# Changes to a minibinder against Cas4

A phenylalanine on a strand near the target's C-terminus, just past an arginine-rich loop, was the landmark of this site. The target was the CRISPR-associated exonuclease Cas4 from Sulfolobaceae, and the binder was a 63-residue miniprotein. Every complex was modelled, so structures and binding outcomes alike were predictions rather than measurements.

Target sequence: MITGVSVKHYVFCPVILRVEGIGFGERLTEAMREGTEVEAEKVMAFLYPTLKAKEVIRKPYLKYRDLSGVPDYVLRFSYYSSPLDLKDSRRVSLDHKAQVLFYAYLMEMSGTVVKEAFLYYVPLERLIRIPYTYQSREYVERTIREIREIIRGGTGRHLRVTQEAKKCINCGFFYACRPRRQGKFFVREL

Starting binder: SFEEQENKNKKELTEELKKVLSDEEAKELTDESYEIWEDWGEGFTIIFKSKSGRPYEVWFEEQ

Modelled complex:
């Protein structure tokens, strides 16, 4: 069973997937659980009208074949839906993006139209909207394949950074050139 | 150079953000935007709450 937590752990550090086999996961304390619920209610009171969602579903169970996940919320709009995760982190990171895109993938494969996913960083008060595109689907599918290979134990001997496209590692000196597009950020009121 | 233009663009973004955020918040969001861009590349939007409580967005456009 591959879950959103599996994807997050893989992108953060593939070695965690092996440690999970020992039966230890991260555990929340009593205080953390209470604080998380209160902050979630406040955050959703802000987000619901800001995003103009028609419906909010808390912690829906998503399943597609051997894949499953429970996003914090699914927002329903007029003709599509979006997963939304709350993060109690001041650091925006790629594993968070991968996790929420995995939820979008589960929704799409189950017949839901998905156009975007959201991350809300509670300490930062930052909402990040991530378009769900063809590239998103391909990224999630590649990630799932890589996780399956690790779980089978076949190629896990060199667990390193998750963007380990072996052929592109030799182009690794060159992928530093890819992200340097010229441009700038713009700001507007919604 | 790219570096010189990027520094100019960061200053411009910060000045735009100062119109709706404190100086410290504007600087922080500018740095955050560029850090995320460097990690993720294009294809995201940051939505934030201004000092007046109104929602705003920041996004990248290739020039």
């Amino acid at each position: 069973m591959i879950t959103g937590v599996s994807v997050k752990h893989y992108v953060f550090c593939p070695v965690i997937l092996r440690v999970e086999g020992i039966g230890f996961g991260e555990r929340l304390t009593e205080a953390m659980r209470e604080g998380t619920e209160v902050e979630a209610e406040k955050v959703m009171a802000f987000l619901y009208p800001t995003l103009k969602a028609k419906e909010v579903i808390r912690k829906p169970y998503l399943k597609y074949r051997d894949l499953s996940g429970v996003p914090d919320y699914v927002l329903r709009f007029s003709y599509y839906s979006s997963p939304l995760d709350l993060k109690d982190s001041r650091r925006v990171s790629l594993d968070h993006k991968a996790q929420v895109l995995f939820y979008a993938y589960l929704m799409e494969m189950s017949g839901t139209v998905v156009k975007e996913a959201f991350l809300y960083y509670v300490p930062l008060e930052r909402l990040i909207r991530i378009p769900y595109t063809y590239q998103s689907r391909e990224y999630v599918e590649r990630t799932i394949r890589e996780i399956r290979e690790i779980i089978r134990g076949g190629t896990g001997r060199h667990l390193r950074v998750t963007q380990e496209a072996k052929k592109c590692i030799n182009c690794g000196f060159f992928y530093a050139c890819r992200p340097r597009r010229q441009g700038k950020f713009f700001v507007r009121e919604l | 150079s790219f570096e010189e233009q990027e520094n100019k663009n960061k200053k411009e973004l910060t000045e735009e953000l100062k119109k709706v955020l404190s100086d410290e918040e504007a600087k922080e969001l500018t740095d955050e935007s560029y850090e995320i861009w460097e990690d993720w590349g294009e294809g995201f939007t940051i939505i934030f709450k201004s000092k007046s409580g109104r929602p705003y967005e920041v996004w990248f456009e290739e020039q």

Each mutant was made from the current lead, initially the starting binder, which had no reliable placement on the target. Arrows denote changes to the binder.

1. Leu13→Tyr/Leu29→Ile/Phe48→Gln ranked worse than the start. The changes altered hydrophobic side chains in helix 1, helix 2 and strand 1, respectively. Neither design could be placed reliably, so no contacts explained the drop.

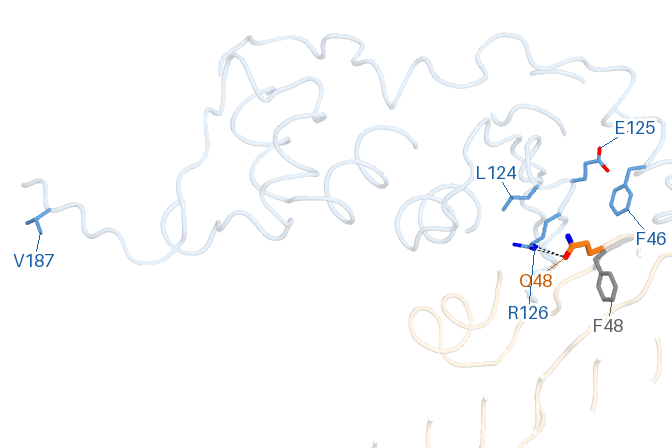
Phe48→Gln is shown near target Phe46, Leu124 and Arg126, with the old side chain gray, the new one orange and target residues blue. Throughout, dashed lines are the polar contacts of just the one model drawn; the text goes by what most predictions agree on, which may be fewer bonds.

2. Glu16→Lys/Glu57→Asn was expected to hurt. It removed negative charge from helix 1 and strand 2, but the binder's position remained uncertain and the cause unclear. The start remained the current lead.

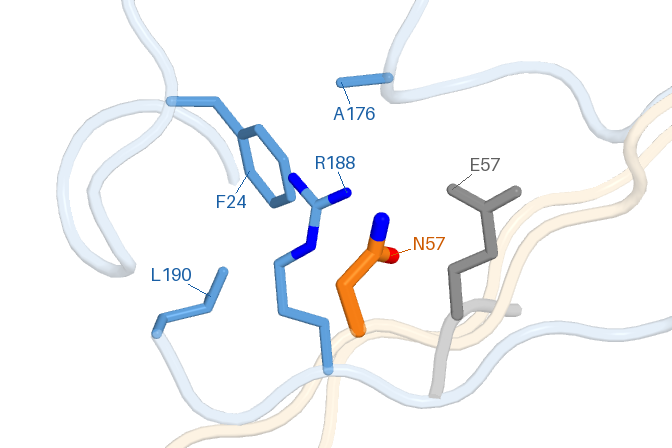
Glu57→Asn is shown near target Arg188 and Leu190, with the old binder laid onto the new pose.

3. Phe2→Tyr/Glu32→Gln/Glu61→Trp ranked about level with the start and was not kept. A hydroxyl in helix 1, a neutral amide in helix 2 and a large ring in strand 2 still yielded no well-defined complex.

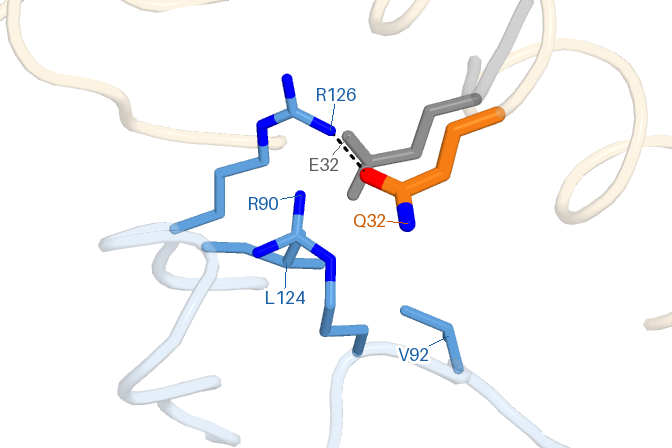
Glu32→Gln is shown with target Arg90, Val92, Leu124 and Arg126.

4. Phe2→Tyr/Ser33→Phe/Glu42→Asp ranked far better and became the current lead. The binder now had a defined position. Its Phe33, in helix 2, lay against target Arg126, and its loop residue Asp42 formed a salt bridge with target Arg181. Binder Tyr2 made no consistent contact. Arginine offers both a flat surface for a ring and a charge for an acid, so positions 33 and 42 were the likelier contributors, though neither was tested alone.

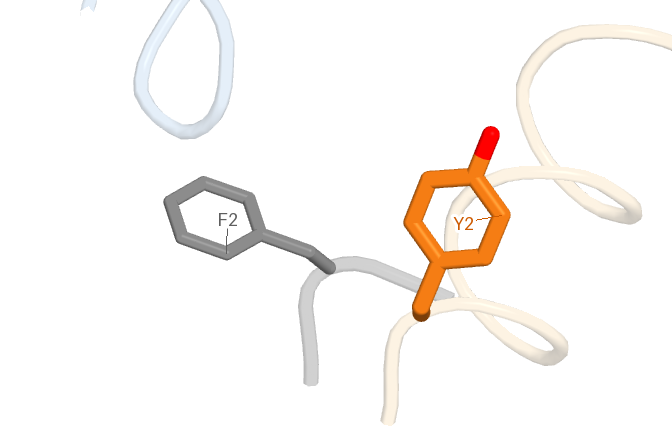
Phe2→Tyr is shown with the old binder laid onto the new pose and no target residue near enough to draw.

5. Trp37→Leu/Lys49→Trp was expected to hurt badly. In the current lead, Trp37 of helix 2 rested on target Phe185, and Lys49 of strand 1 on target Phe46. The mutant had no dependable placement, perhaps because it lost a ring at the first site or added too much bulk at the second.

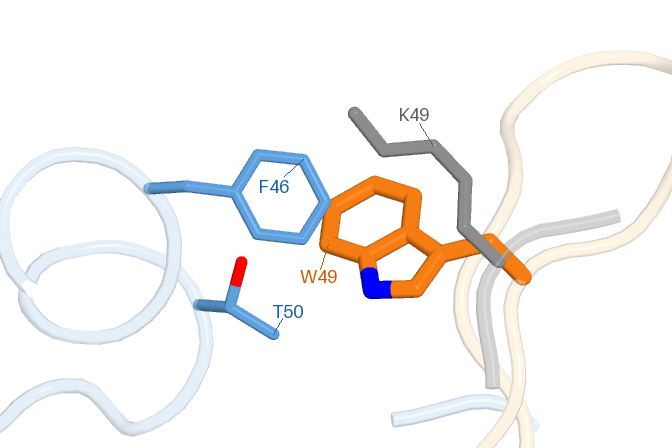
Lys49→Trp is shown beside target Phe46 and Thr50.

6. Glu12→Asn/Leu29→Phe/Phe44→Ile was expected to help and was carried forward. In helix 1, Glu12 had only grazed target Gly183 and Phe185, whereas Asn12 packed against Phe185 and hydrogen-bonded to its backbone, a natural role for an amide. In helix 2, Phe29 turned a marginal contact with target Arg126 into packing. In the loop, Ile44 kept target Ile130 but gave up Ile128. Elsewhere, binder Tyr2 gained a hydrogen bond to target Arg180, and binder Gln5 and Phe33 reached target Gln182 and Val92, respectively. Binder Leu17 lost its packing with target Val187, and binder Glu32 its salt bridge to target Arg126. The gains apparently outweighed the losses.

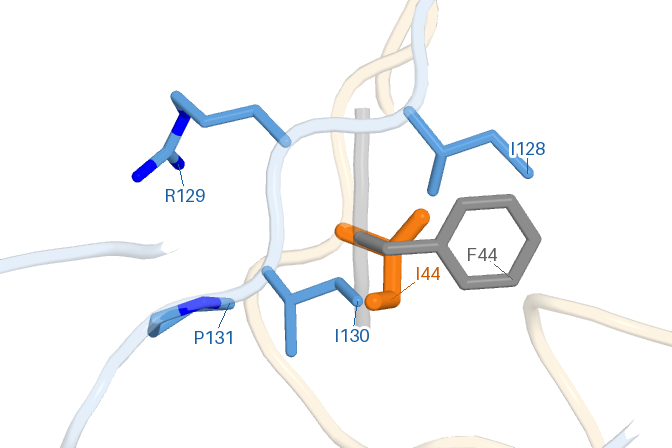
Phe44→Ile is shown with target Ile128, Arg129, Ile130 and Pro131.

7. Glu38→Asp/Gly43→Tyr ranked far worse than the new lead. Glu38 in helix 2 had formed a salt bridge with target Arg180, while binder Gly43 had brushed target Arg129 and Pro131. The mutant could not be positioned with confidence. The shorter acid may have fitted poorly, or the loop may have needed glycine's small size and flexibility.

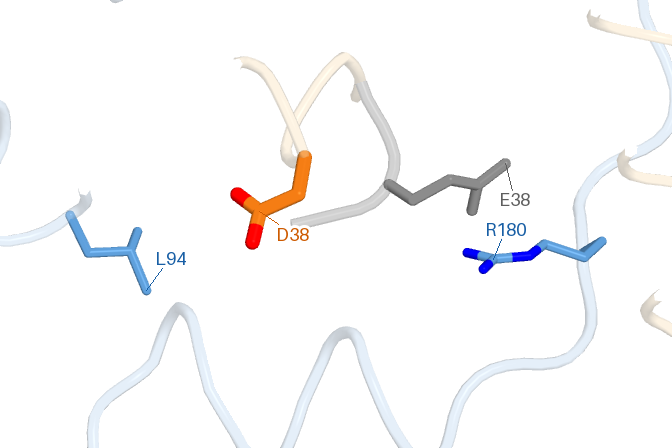
Glu38→Asp is shown near target Leu94 and Arg180, with the mutant laid onto the earlier pose.

8. With Ile36→Met/Arg54→Tyr, the design ranked much worse. Ile36 in helix 2 had sat against target Val92 and Ile128, and Arg54 in strand 2 had paired its charge with target Glu189. No clear binding mode remained, possibly through loss of the branched side chain's fit, the salt bridge, or both.

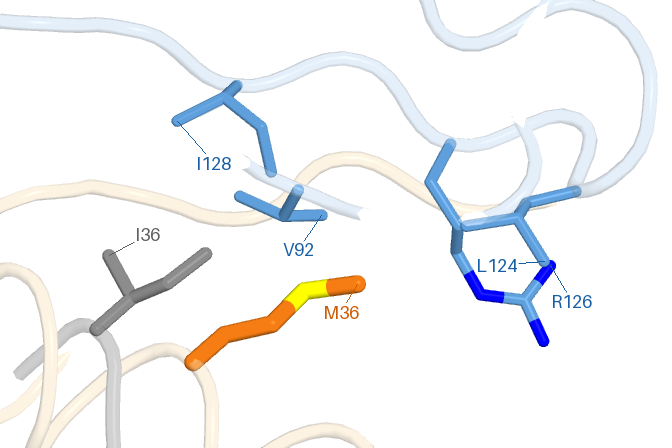
Ile36→Met is shown with target Val92, Leu124, Arg126 and Ile128.

9. Leu13→Val/Glu57→Lys was expected to hurt greatly. Leu13 in helix 1 had touched target Phe185. Glu57 in strand 2 had met target Arg188 through both a backbone hydrogen bond and a salt bridge. The complex became uncertain, plausibly because lysine repelled that arginine, although the shorter valine may also have lost packing.

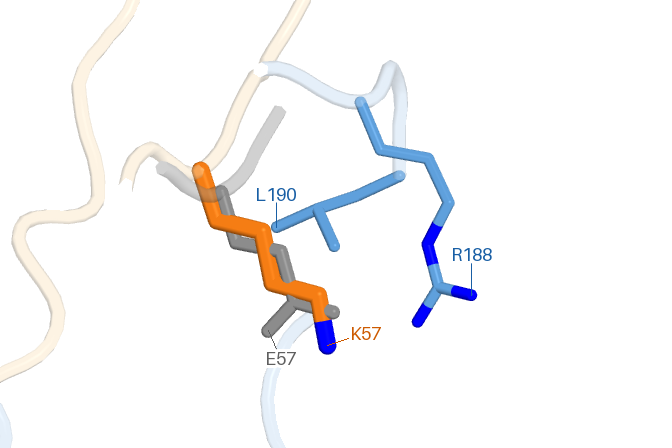
Glu57→Lys is shown beside target Arg188 and Leu190.

10. Gln5→Thr/Thr45→Glu/Phe48→Glu ranked far worse. In strand 1, Thr45 had hydrogen-bonded with target Arg129, including backbone to backbone, and Phe48 had leaned on target Arg126. The binder shifted, and neither new glutamate held a contact. Binder position 5 traded target Arg180 and Gln182 for Arg181. Binder Asn12 and Glu16 found new partners along the target's C-terminal strand, but binder Phe29 and Phe33 left target Arg126 and Val92, respectively. Acids near arginines seemed a poor substitute for strand pairing and ring packing.

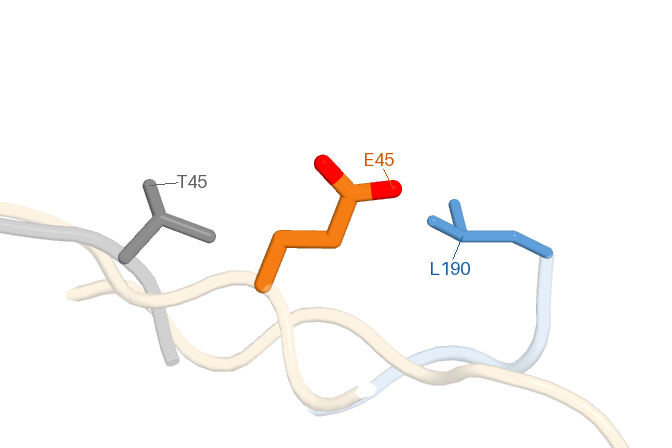
Thr45→Glu is shown with target Leu190, the old binder laid onto the new pose.

11. Tyr34→Gln/Ile44→Phe/Ile46→Phe was expected to hurt severely. Binder Tyr34 (helix 2), Ile44 (loop) and Ile46 (strand 1) had contacted target Phe185, Ile130 and Arg126, respectively, and the mutant lacked a trustworthy pose. An earlier lead had accommodated Phe44, so the lost ring at 34 or the extra bulk at 46 looked more suspect.

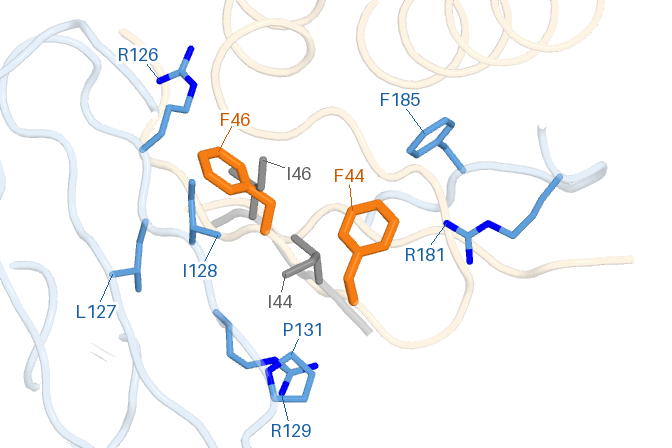
Ile44→Phe/Ile46→Phe is shown near target Arg126, Ile128 and Pro131, with the mutant laid onto the earlier pose.

12. Phe29→Leu/Ile36→Tyr/Gln63→Val ranked much worse, and its placement was unresolved. In helix 2, it removed a ring from target Arg126 and put a bulky one where isoleucine had met target Val92 and Ile128. The binder's terminal Gln63 had made a backbone hydrogen bond with target Gln182 and packed against Gly183 and Lys184. Any of the changes could have been responsible.

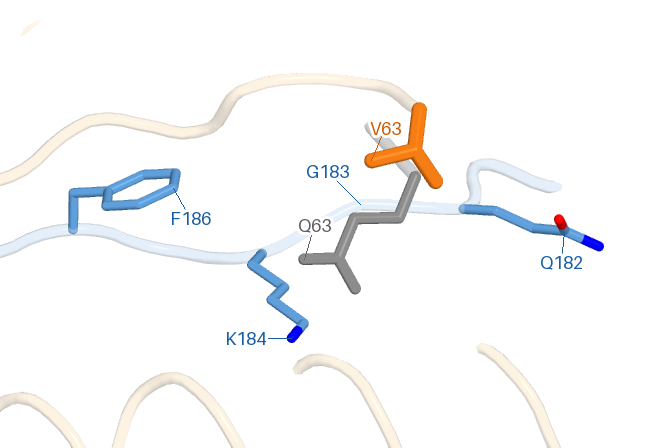
Gln63→Val is shown with target Gln182, Gly183, Lys184 and Phe186.

13. For Leu17→Phe/Glu62→Asp, the ranking was far worse. Leu17 in helix 1 had scarcely reached target Val187, and Glu62 in strand 2 had lain against target Arg181. These modest contacts did not readily explain why the mutant lost a defined position.

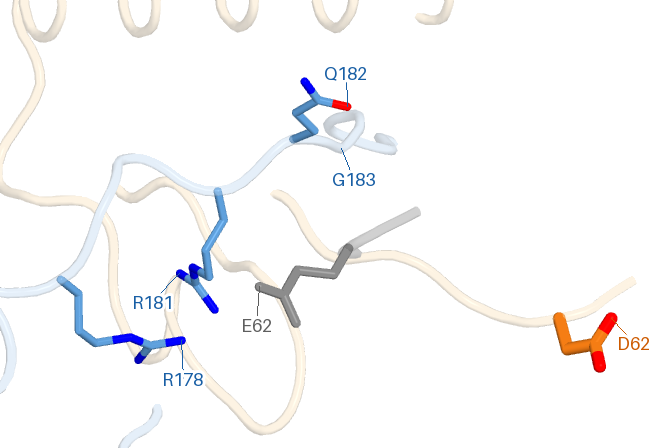
Glu62→Asp is shown near target Arg178 and Arg181, with the mutant laid onto the earlier pose.

14. Trp37→Ile/Tyr56→Lys/Gln63→His was expected to hurt sharply, and it gave no reliable complex. Binder Trp37 had covered target Phe185, Tyr56 in strand 2 had spanned target Val187 to Glu189, and binder Gln63 had bonded to the backbone of target Gln182. Lost aromatic packing was a plausible cause, though not an isolated one.

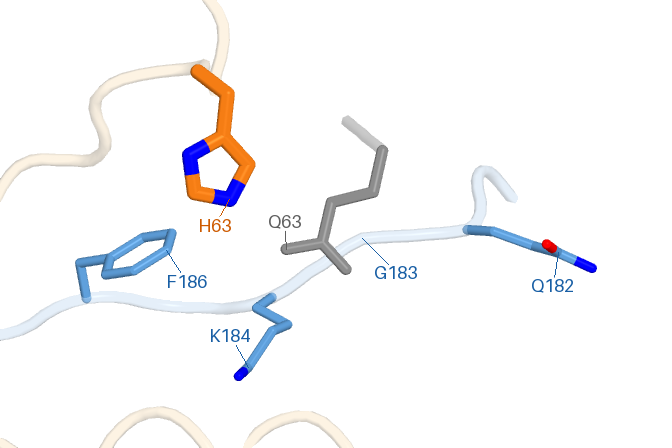
Gln63→His is shown near target Gln182, Gly183 and Lys184, with the mutant laid onto the earlier pose.

15. Trp37→Phe/Glu38→Met ranked better and became the current lead. In helix 2, Phe37 preserved tryptophan's packing with target Phe185 and its backbone hydrogen bond to target Arg181. Binder Met38 gave up the salt bridge to target Arg180 and laid its flexible, nonpolar chain against target Arg181 and Phe185, while binder Val58 lost contact with that ring. Better hydrophobic coverage may have explained the gain, but the changes were not separated.

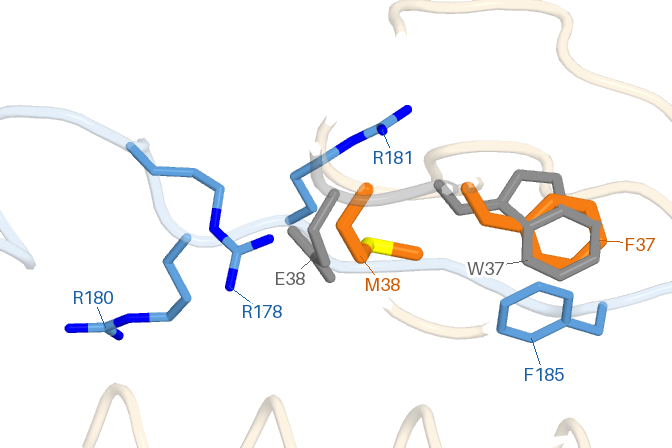
Trp37→Phe/Glu38→Met is shown with target Arg178, Arg180, Arg181 and Phe185.

Mutant 15, which also carried the changes of mutants 4 and 6, was the best design overall. It ranked far better than the start and had a confidently predicted interface.

Final binder: SYEEQENKNKKNLTEELKKVLSDEEAKEFTDEFYEIFMDWGDGITIIFKSKSGRPYEVWFEEQ

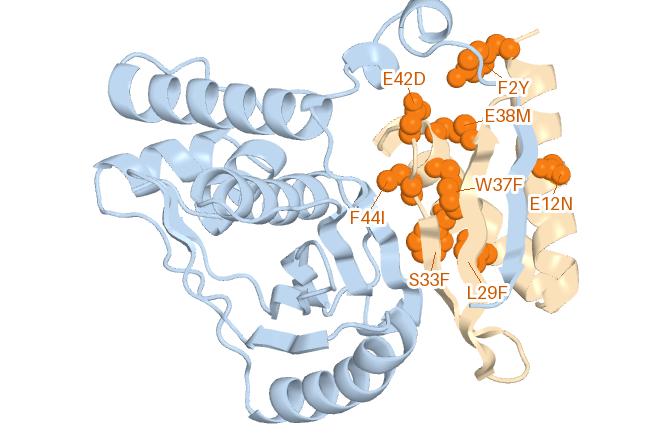
The final complex is shown with the target pale blue, the binder pale orange and side chains that differ from the start as orange spheres.

For this target, the predictions favored surrounding Phe185 with binder Leu13, Tyr34, Met38, Phe60 and an aromatic residue at 37, with Asn12 bonding to its backbone. They favored phenylalanines at binder positions 29, 33 and 48 against target Arg126. Isoleucines at 36, 44 and 46, together with binder Trp40, covered the hydrophobic patch of target Val92, Ile128 and Ile130.

The favored designs also paired backbones, with binder strand 1 along target Leu127 to Arg129 and strand 2 along target Lys184 to Leu190. In the final model, binder Asp42 and Glu62 complemented target Arg181, binder Glu57 met target Arg129 and Arg188, and binder Arg54 met target Glu189.

The predictions disfavored mutants with aliphatic residues at 37, lost rings at 34 or 56, longer or bulkier residues at 36, 43 or 46, acids at 45 and 48, or lysine at 57. Because every mutant combined changes, each of these preferences remained an inference.